# A minibinder against a Luteibacter DUF1120 protein

A phenylalanine on a β-strand was the most distinctive residue of the target site, its ring met by both strands and a helix of the starting 71-residue minibinder. The target was a DUF1120 domain-containing protein from an unclassified Luteibacter, possibly a single domain of it. All structures and binding effects described here were computed, not measured.

Target sequence: MNPCGCLIGVALALAPIGVRASDRADLSVAGTIMPSSCEAFVRGGQLDLGVIHFADLNPDETQPTHLVDKENKLDILCNGPARFALGATDLSDGGGNGRNFFGLGLGSNDKSIGHITISERNDGFMADGKRAYLTATEDRELWFASSKSPIPFSQADYLLGLNKTEGSSAGPDFVRQASMWLFIPVTIAPKADLVPGDELVLAGNVLFEIKYL

Starting binder: MRYANFYAKKGDKEYLVGAILFDDSDPDNPFDLDKAVKDGDFVDDFGKAMKNNPDFEFFAIDDRGKKVKVR

The predicted pose of the binder on its target:
């Protein structure tokens, strides 16, 4: 016996029109806004100068020895669009005598055994698969465009960024990926500054840091 | 290797714009900061920075402390 569908069931009969009215629908929209982050990679991780014989150094004891210039590539990969600049810090045990020099260590006489300079190769900058341009700052507010490369990395608060627009004063653009070819002249100290007979270990260490803007 | 740092100045504030590097291994071509300025080496590398900042003075200081005004 199915009782009549006339339920008059007080509550259900009053289950009212609201239950039957489906004249509206909702769309829920959800997501998460997160800051981007980047990783920096130096190809190979180590620049190996190999063995350098003292007798092959510059025979003029007052003059440095310039090795064959080295090159490397710095790649930056981000998980989303990021605006950043790069700084370089000398983590060597010393020998970088000058703002633009990164040390290769000290001899037992506390004198530099050598240094490197790190600059960008001309036209070696890419951002999101396109030619990029250098811009520089010391305060993250005022940005100087370069007309040409190279611009050496300098210590302290000197930061280098990438623009997609040549000559822009707006500072670095947002990018997802970037790359820089590095030009790395290597200088060994004059023989007069080296202790004869010592085994001199050339040990540079440069930290590249991404500074988010 | 020699270098000269390129500075922008406004009032009491100075900013490192960049530098030029010079390979001093050839004794017949020594580094000469006055000549580099006269030859336009800093304009070649930093002319856009100078054009964008007309209210700044610009000068170079080499790695031995010599200072030369550029603009």
């Amino acid at each position: 016996m199915n009782p009549c569908g006339c339920l008059i069931g007080v509550a259900l009969a009053l289950a009212p029109i609201g239950v039957r009215a489906s004249d509206r629908a909702d769309l829920s929209v959800a997501g998460t806004i997160m800051p981007s982050s980047c990783e920096a990679f130096v190809r190979g991780g180590q620049l190996d100068l190999g063995v350098i014989h003292f007798a092959d150094l510059n025979p003029d004891e007052t003059q440095p020895t310039h090795l064959v210039d080295k090159e490397n590539k710095l790649d930056i990969l981000c998980n989303g669009p990021a605006r950043f600049a790069l700084g370089a810090t000398d983590l060597s045990d010393g020998g970088g005598n000058g703002r633009n020099f990164f040390g290769l260590g000290l001899g037992s006489n506390d004198k530099s055994i050598g240094h490197i300079t790190i600059s960008e190769r001309n036209d070696g900058f890419m951002a999101d698969g396109k030619r990029a341009y250098l811009t520089a700052t010391e305060d993250r507010e005022l940005w100087f465009a370069s007309s040409k490369s190279p611009i050496p990395f300098s210590q302290a608060d000197y930061l280098l960024g990438l623009n997609k627009t040549e000559g822009s004063s707006a500072g670095p653009d947002f990018v997802r990926q970037a790359s820089m070819w590095l030009f790395i002249p290597v200088t060994i100290a004059p023989k007069a500054d080296l202790v004869p007979g010592d085994e001199l270990v050339l040990a540079g260490n440069v930290l590249f840091e991404i500074k988010y803007l | 290797m020699r270098y000269a740092n390129f500075y922008a100045k406004k009032g009491d504030k100075e900013y490192l714009v960049g530098a030029i590097l010079f390979d001093d291994s050839d004794p017949d071509n020594p580094f000469d900061l006055d000549k580099a300025v006269k030859d336009g080496d800093f304009v070649d590398d930093f002319g856009k920075a100078m054009k964008n900042n007309p209210d700044f003075e610009f000068f170079a200081i080499d790695d031995r402390g010599k200072k030369v005004k550029v603009r």

The binder's A8, Y15, V17 and A49 gathered around that ring, target F144. Its first strand lay against target N100 and F101, and its second helix ran beside the target loop containing S147. Each mutant was made from, and compared with, the working design, meaning the best so far. Substitutions always refer to the binder.

## The first strand, second helix and following loop

The first-strand substitution N5M ranked far worse. Asparagine had formed a hydrogen bond with target N100, and the mutant could not be placed reliably on the target. Methionine is longer and lacks the amide, so it may have been a poor partner for this polar spot.

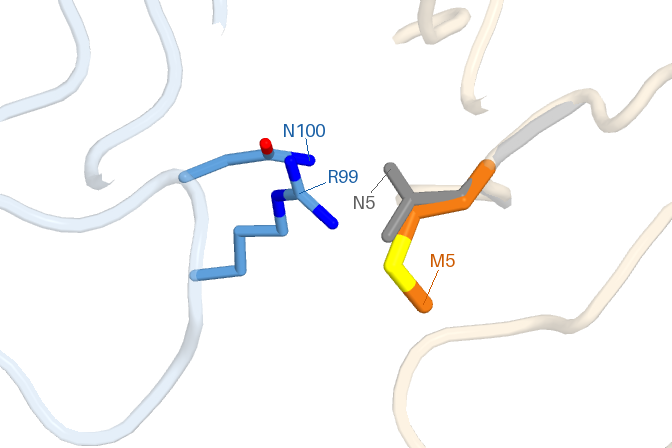
N5M overlaid on the earlier pose near target R99 and N100, with the old side chain gray, the new one orange and target residues blue. Only one of the repeated predictions is pictured each time, with dashes for its possible hydrogen bonds; some don't hold up in repeat predictions, and the text doesn't count them.

F56Y, in the loop after the second helix, left predicted binding about the same. Either ring rested against target L142, and the added hydroxyl brought no evident advantage.

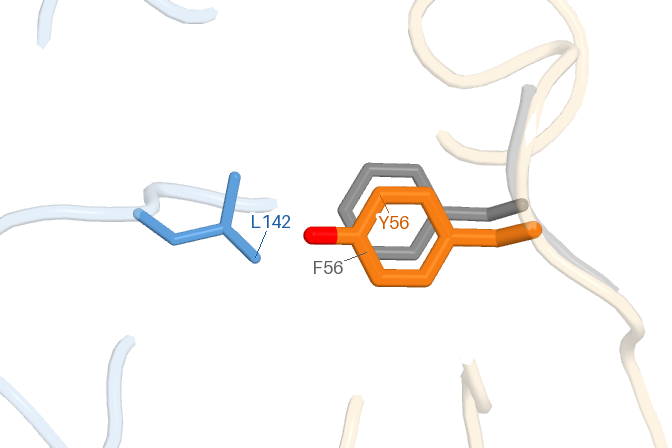
F56Y beside target L142.

In the second helix, D45V ranked better and became the working design. Aspartate had made backbone hydrogen bonds with target S147 and K148, and valine kept only the bond to S147. The gain may instead have come from placing a nonpolar side chain near target I151.

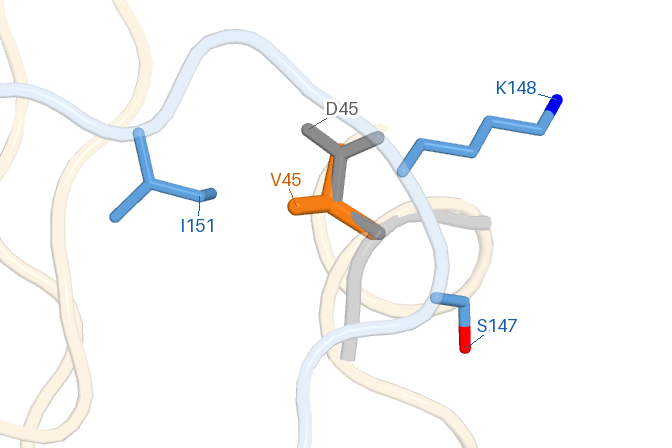
D45V with target S147, K148 and I151.

K48L, one helical turn further on, made predicted binding stronger again and was carried forward. Lysine had touched target G167, whereas leucine lay against target S147 and E166 and hydrogen-bonded to S147 through its backbone. A shorter, uncharged side chain perhaps settled more readily on this surface.

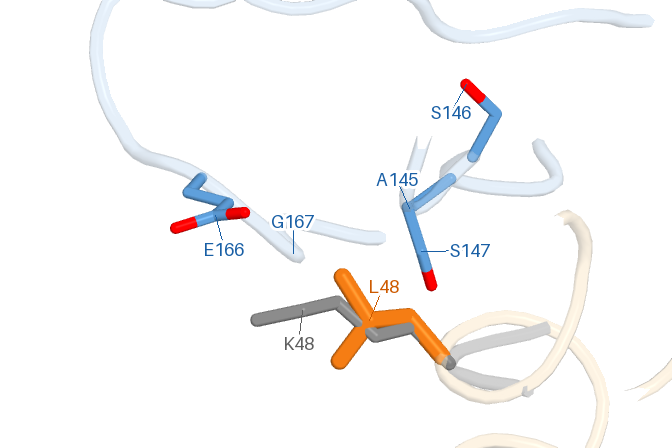
K48L among target A145, S146, S147, E166 and G167.

With F56V, the ranking hardly moved. Valine lost steady contact with target L142, suggesting that the ring at this position contributed little.

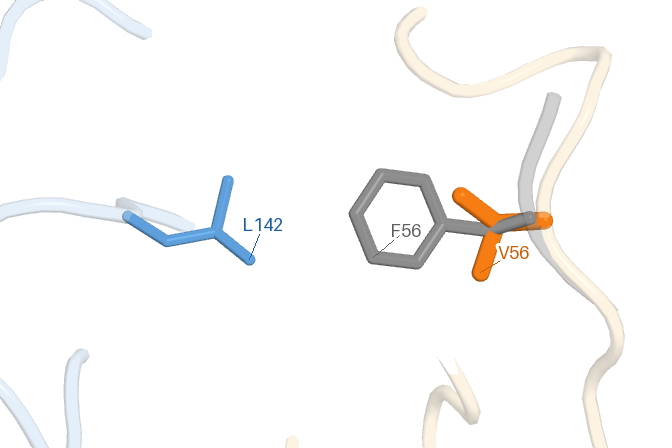
F56V near target L142.

G18T/G47K/L48Y ranked worse. On the second strand, T18 turned glycine's faint contact with target I151 into a firmer one, while K47 in the helix found no lasting partner. Y48 reached target A145, E166 and G167 and hydrogen-bonded to E166, but the backbone bond to S147 disappeared. Binder F46 also left target I151. The helix may have been displaced, although no single substitution could be blamed.

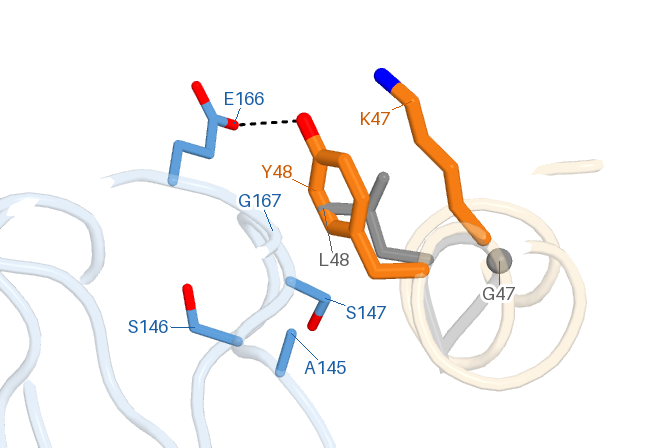
L48Y and G47K with target A145, S146, S147, E166 and G167.

## The second strand and neighboring segments

L21I made no appreciable difference to predicted binding. Isoleucine covered target T117 and P152 as leucine had, so this second-strand position appeared to accept either branching pattern.

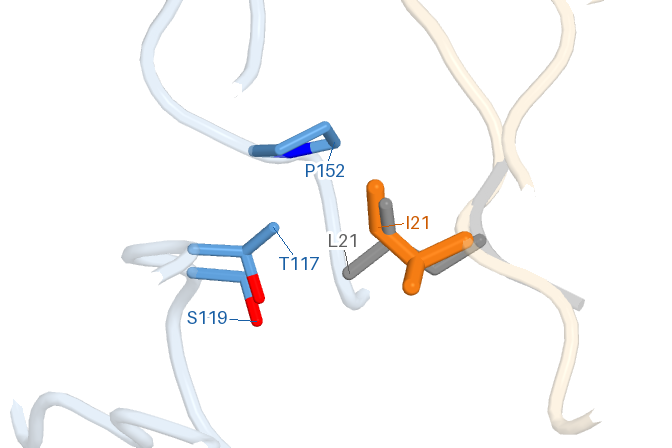
L21I with target T117, S119 and P152.

G18T/D41E/F42K ranked better and became the working design. T18 only grazed target P150, I151, P152 and Y158, and first-helix positions 41 and 42 had no steady target contact before or after. Elsewhere, binder Y3 gained contact with target G98 and a hydrogen bond to the R99 backbone, and binder D24 met target P64. Binder F46 lost target I151, and binder N52 lost its bond to the target G167 backbone. The benefit may have been indirect, and it could not be assigned to one substitution, particularly as G18T had also appeared in a worse-ranked mutant.

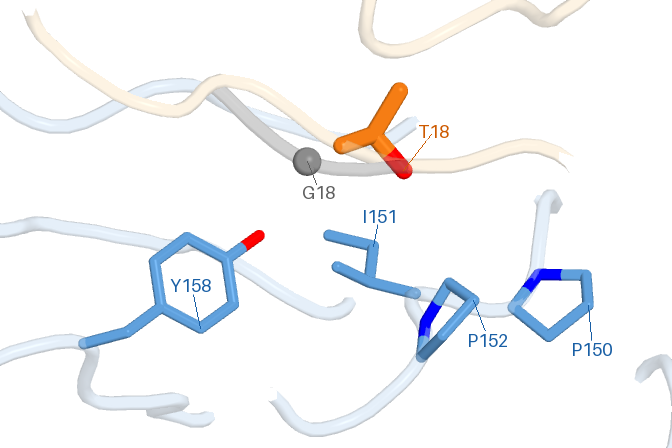
G18T near target P150, I151, P152 and Y158.

Predicted binding was weaker with L21D. Aspartate merely brushed target T117, S119 and P152, where leucine had sat firmly on T117 and P152. Binder D44 also lost hydrogen bonds to target S146 and S147 and came close to the like charge of target E166. Given that isoleucine was tolerated, position 21 probably needed nonpolar bulk.

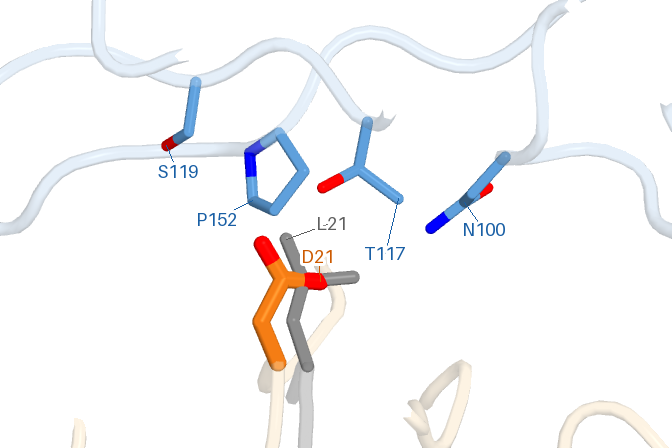
L21D with target N100, T117, S119 and P152.

T18F/S25L/D44M ranked far worse, and no dependable binding arrangement emerged. In the working design, D44 of the second helix had hydrogen-bonded to target S146 and S149 and to the backbone from S147 to S149, a network that methionine's side chain could not reproduce. That loss was a plausible cause, but the mutant also put a large ring at position 18 and altered loop residue S25, whose backbone had bonded to target N58.

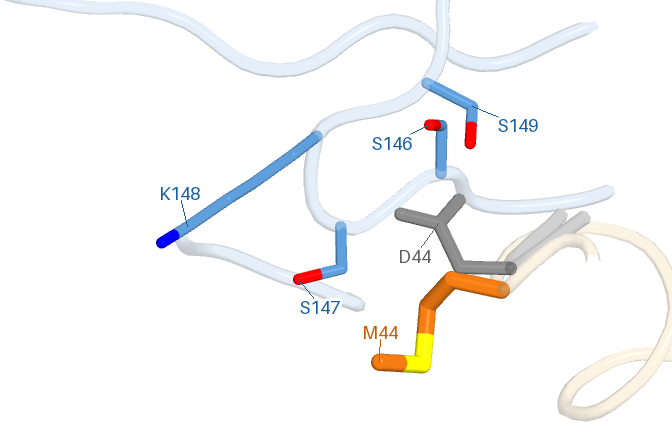
D44M overlaid on the earlier pose beside target S146, S147, K148 and S149.

## The strands and helix facing target N100 and F144

Y3N/N5S/V45L gave weaker predicted binding. Y3 had spread across target G98, N100 and F101 and bonded to the R99 backbone; asparagine kept the F101 contact and hydrogen-bonded to N100. S5 no longer engaged the target. L45 retained valine's contacts with target F144 and I151 but exchanged A145 and S146 for S147, while binder D44 lost its bond to target S146. Either the reduced first-strand contact or the adjustment of the helix could have been responsible.

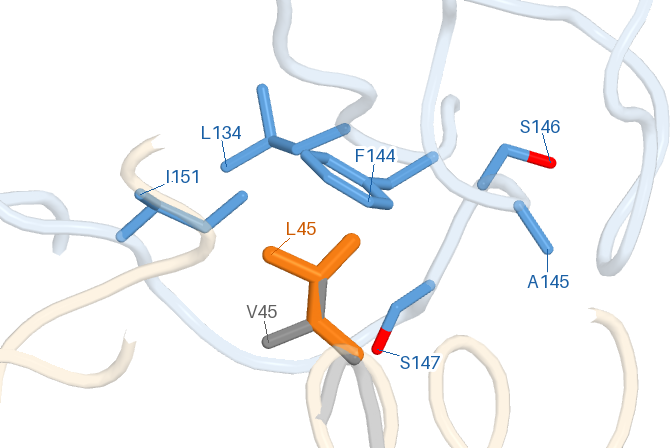
V45L among target L134, F144, A145, S146, S147 and I151.

Y3D/N53D/F56Y ranked far worse. The model could not position this mutant with confidence, so its contacts were unknown. F56Y alone had been neutral in the starting design, which pointed toward the new aspartates. One removed the ring lying on target N100 and F101, and the other put charge where loop residue N53 had skimmed the nonpolar target L142 and F144.

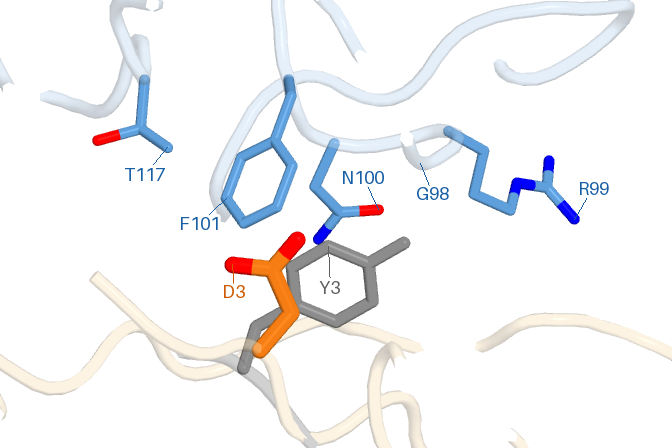
Y3D overlaid on the earlier pose near target G98, R99, N100, F101 and T117.

N5D ranked worse. Aspartate preserved the hydrogen bond to target N100, but binder Y3, A19 and D24 lost their respective contacts with target G98, P152 and P64. Together with the methionine result, this suggested that the position preferred a short, neutral amide, and that a hydrogen bond alone was not enough.

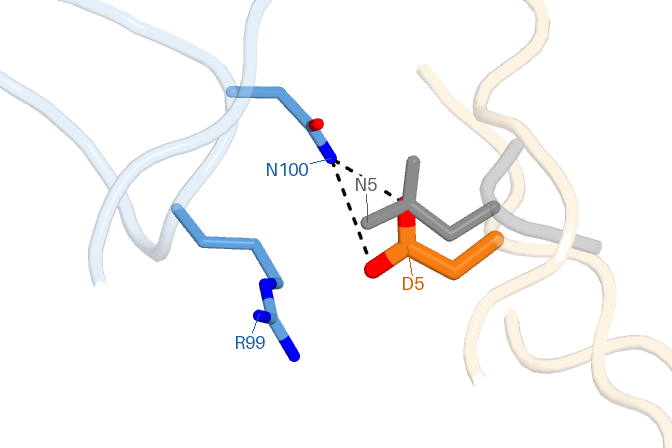
N5D beside target R99 and N100.

Further along the first strand, Y7F ranked about level with the working design. Both rings made only glancing contact with target R99, so the hydroxyl seemed dispensable.

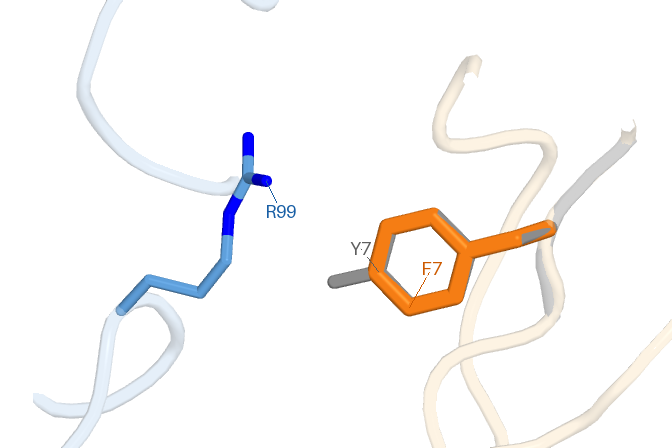
Y7F near target R99.

Predicted binding was far weaker for D44N/F56Q/D63E, which yielded no trustworthy model of the complex. The original residues had engaged the target's S146–S149 segment, L142 and F101, respectively. Position 56 had tolerated other changes, making D44N a likelier cause, since an amide accepts hydrogen bonds less strongly than a carboxylate. An effect of the longer loop side chain at position 63 could not be excluded.

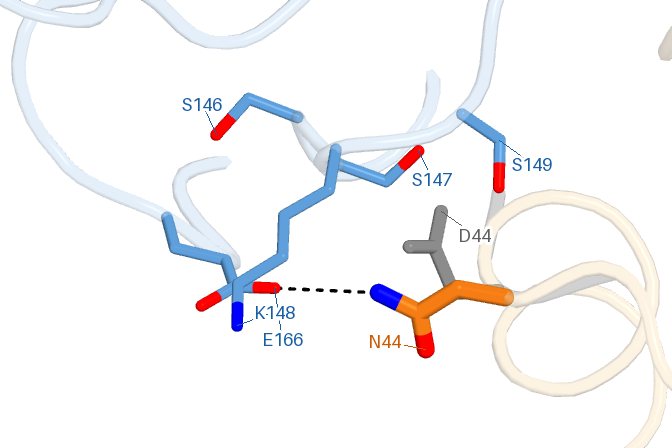
D44N with target S146, S147, K148, S149 and E166.

N5Q/L16D/N52H also ranked far worse, with its placement left uncertain. Second-strand L16 had lain against target R99, E138 and Y158, with a backbone bond to E138, so aspartate would have removed nonpolar contact and set a negative charge near that glutamate. Glutamine lengthened the sensitive side chain at position 5, while helical N52 had only just reached target S169. Their separate effects remained unresolved.

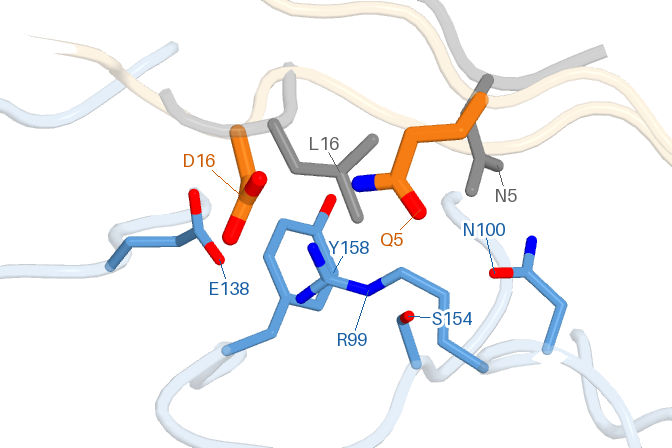
L16D and N5Q overlaid on the earlier pose near target R99, N100, E138, S154 and Y158.

A49V weakened predicted binding. Both residues contacted target F144, but with valine, binder Y15 lost target D139, binder D24 moved from target P64 to H66, and binder D44 lost its bond to target S146. The extra bulk may have nudged the helix, at a cost that new contacts elsewhere did not repay.

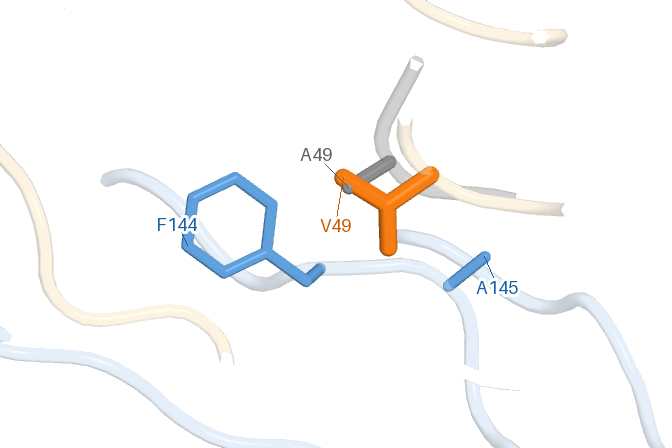
A49V beside target F144 and A145.

## The interface as a whole

The best design carried G18T/D41E/F42K/D45V/K48L. It ranked far better than the starting binder, and its interface was predicted with confidence.

Final binder: MRYANFYAKKGDKEYLVTAILFDDSDPDNPFDLDKAVKDGEKVDVFGLAMKNNPDFEFFAIDDRGKKVKVR

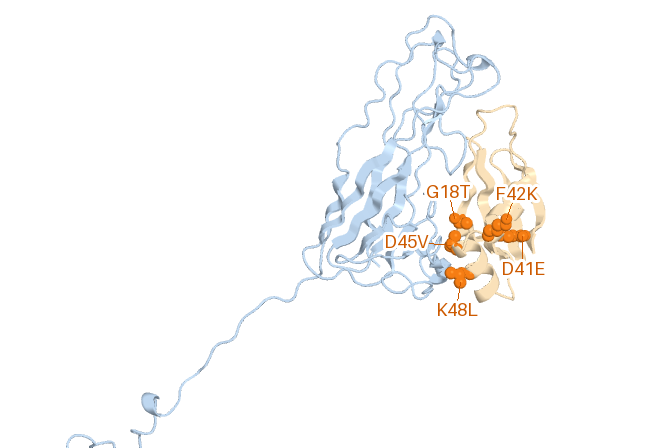
The final complex, with the target pale blue, the binder pale orange and side chains that differ from the start as orange spheres.

The predictions favored a close, largely nonpolar fit around target F144, supplied by binder A8, Y15, V17, V45 and A49. In the helix, they preferred valine to aspartate at 45, leucine to lysine at 48, and alanine to valine at 49. Target T117 and P152 were suited by leucine or isoleucine at 21, and target N100 by asparagine at 5.

Evidence from combined substitutions, which was less certain, supported keeping the ring of Y3 against target N100 and F101, the carboxylate of D44 at target S146–S149, and L16 beside target E138 and Y158. Positions 7 and 56 tolerated the single changes tried. The predictions argued against negative charge at 5 or 21, a long nonpolar side chain at 5, and added bulk at 49.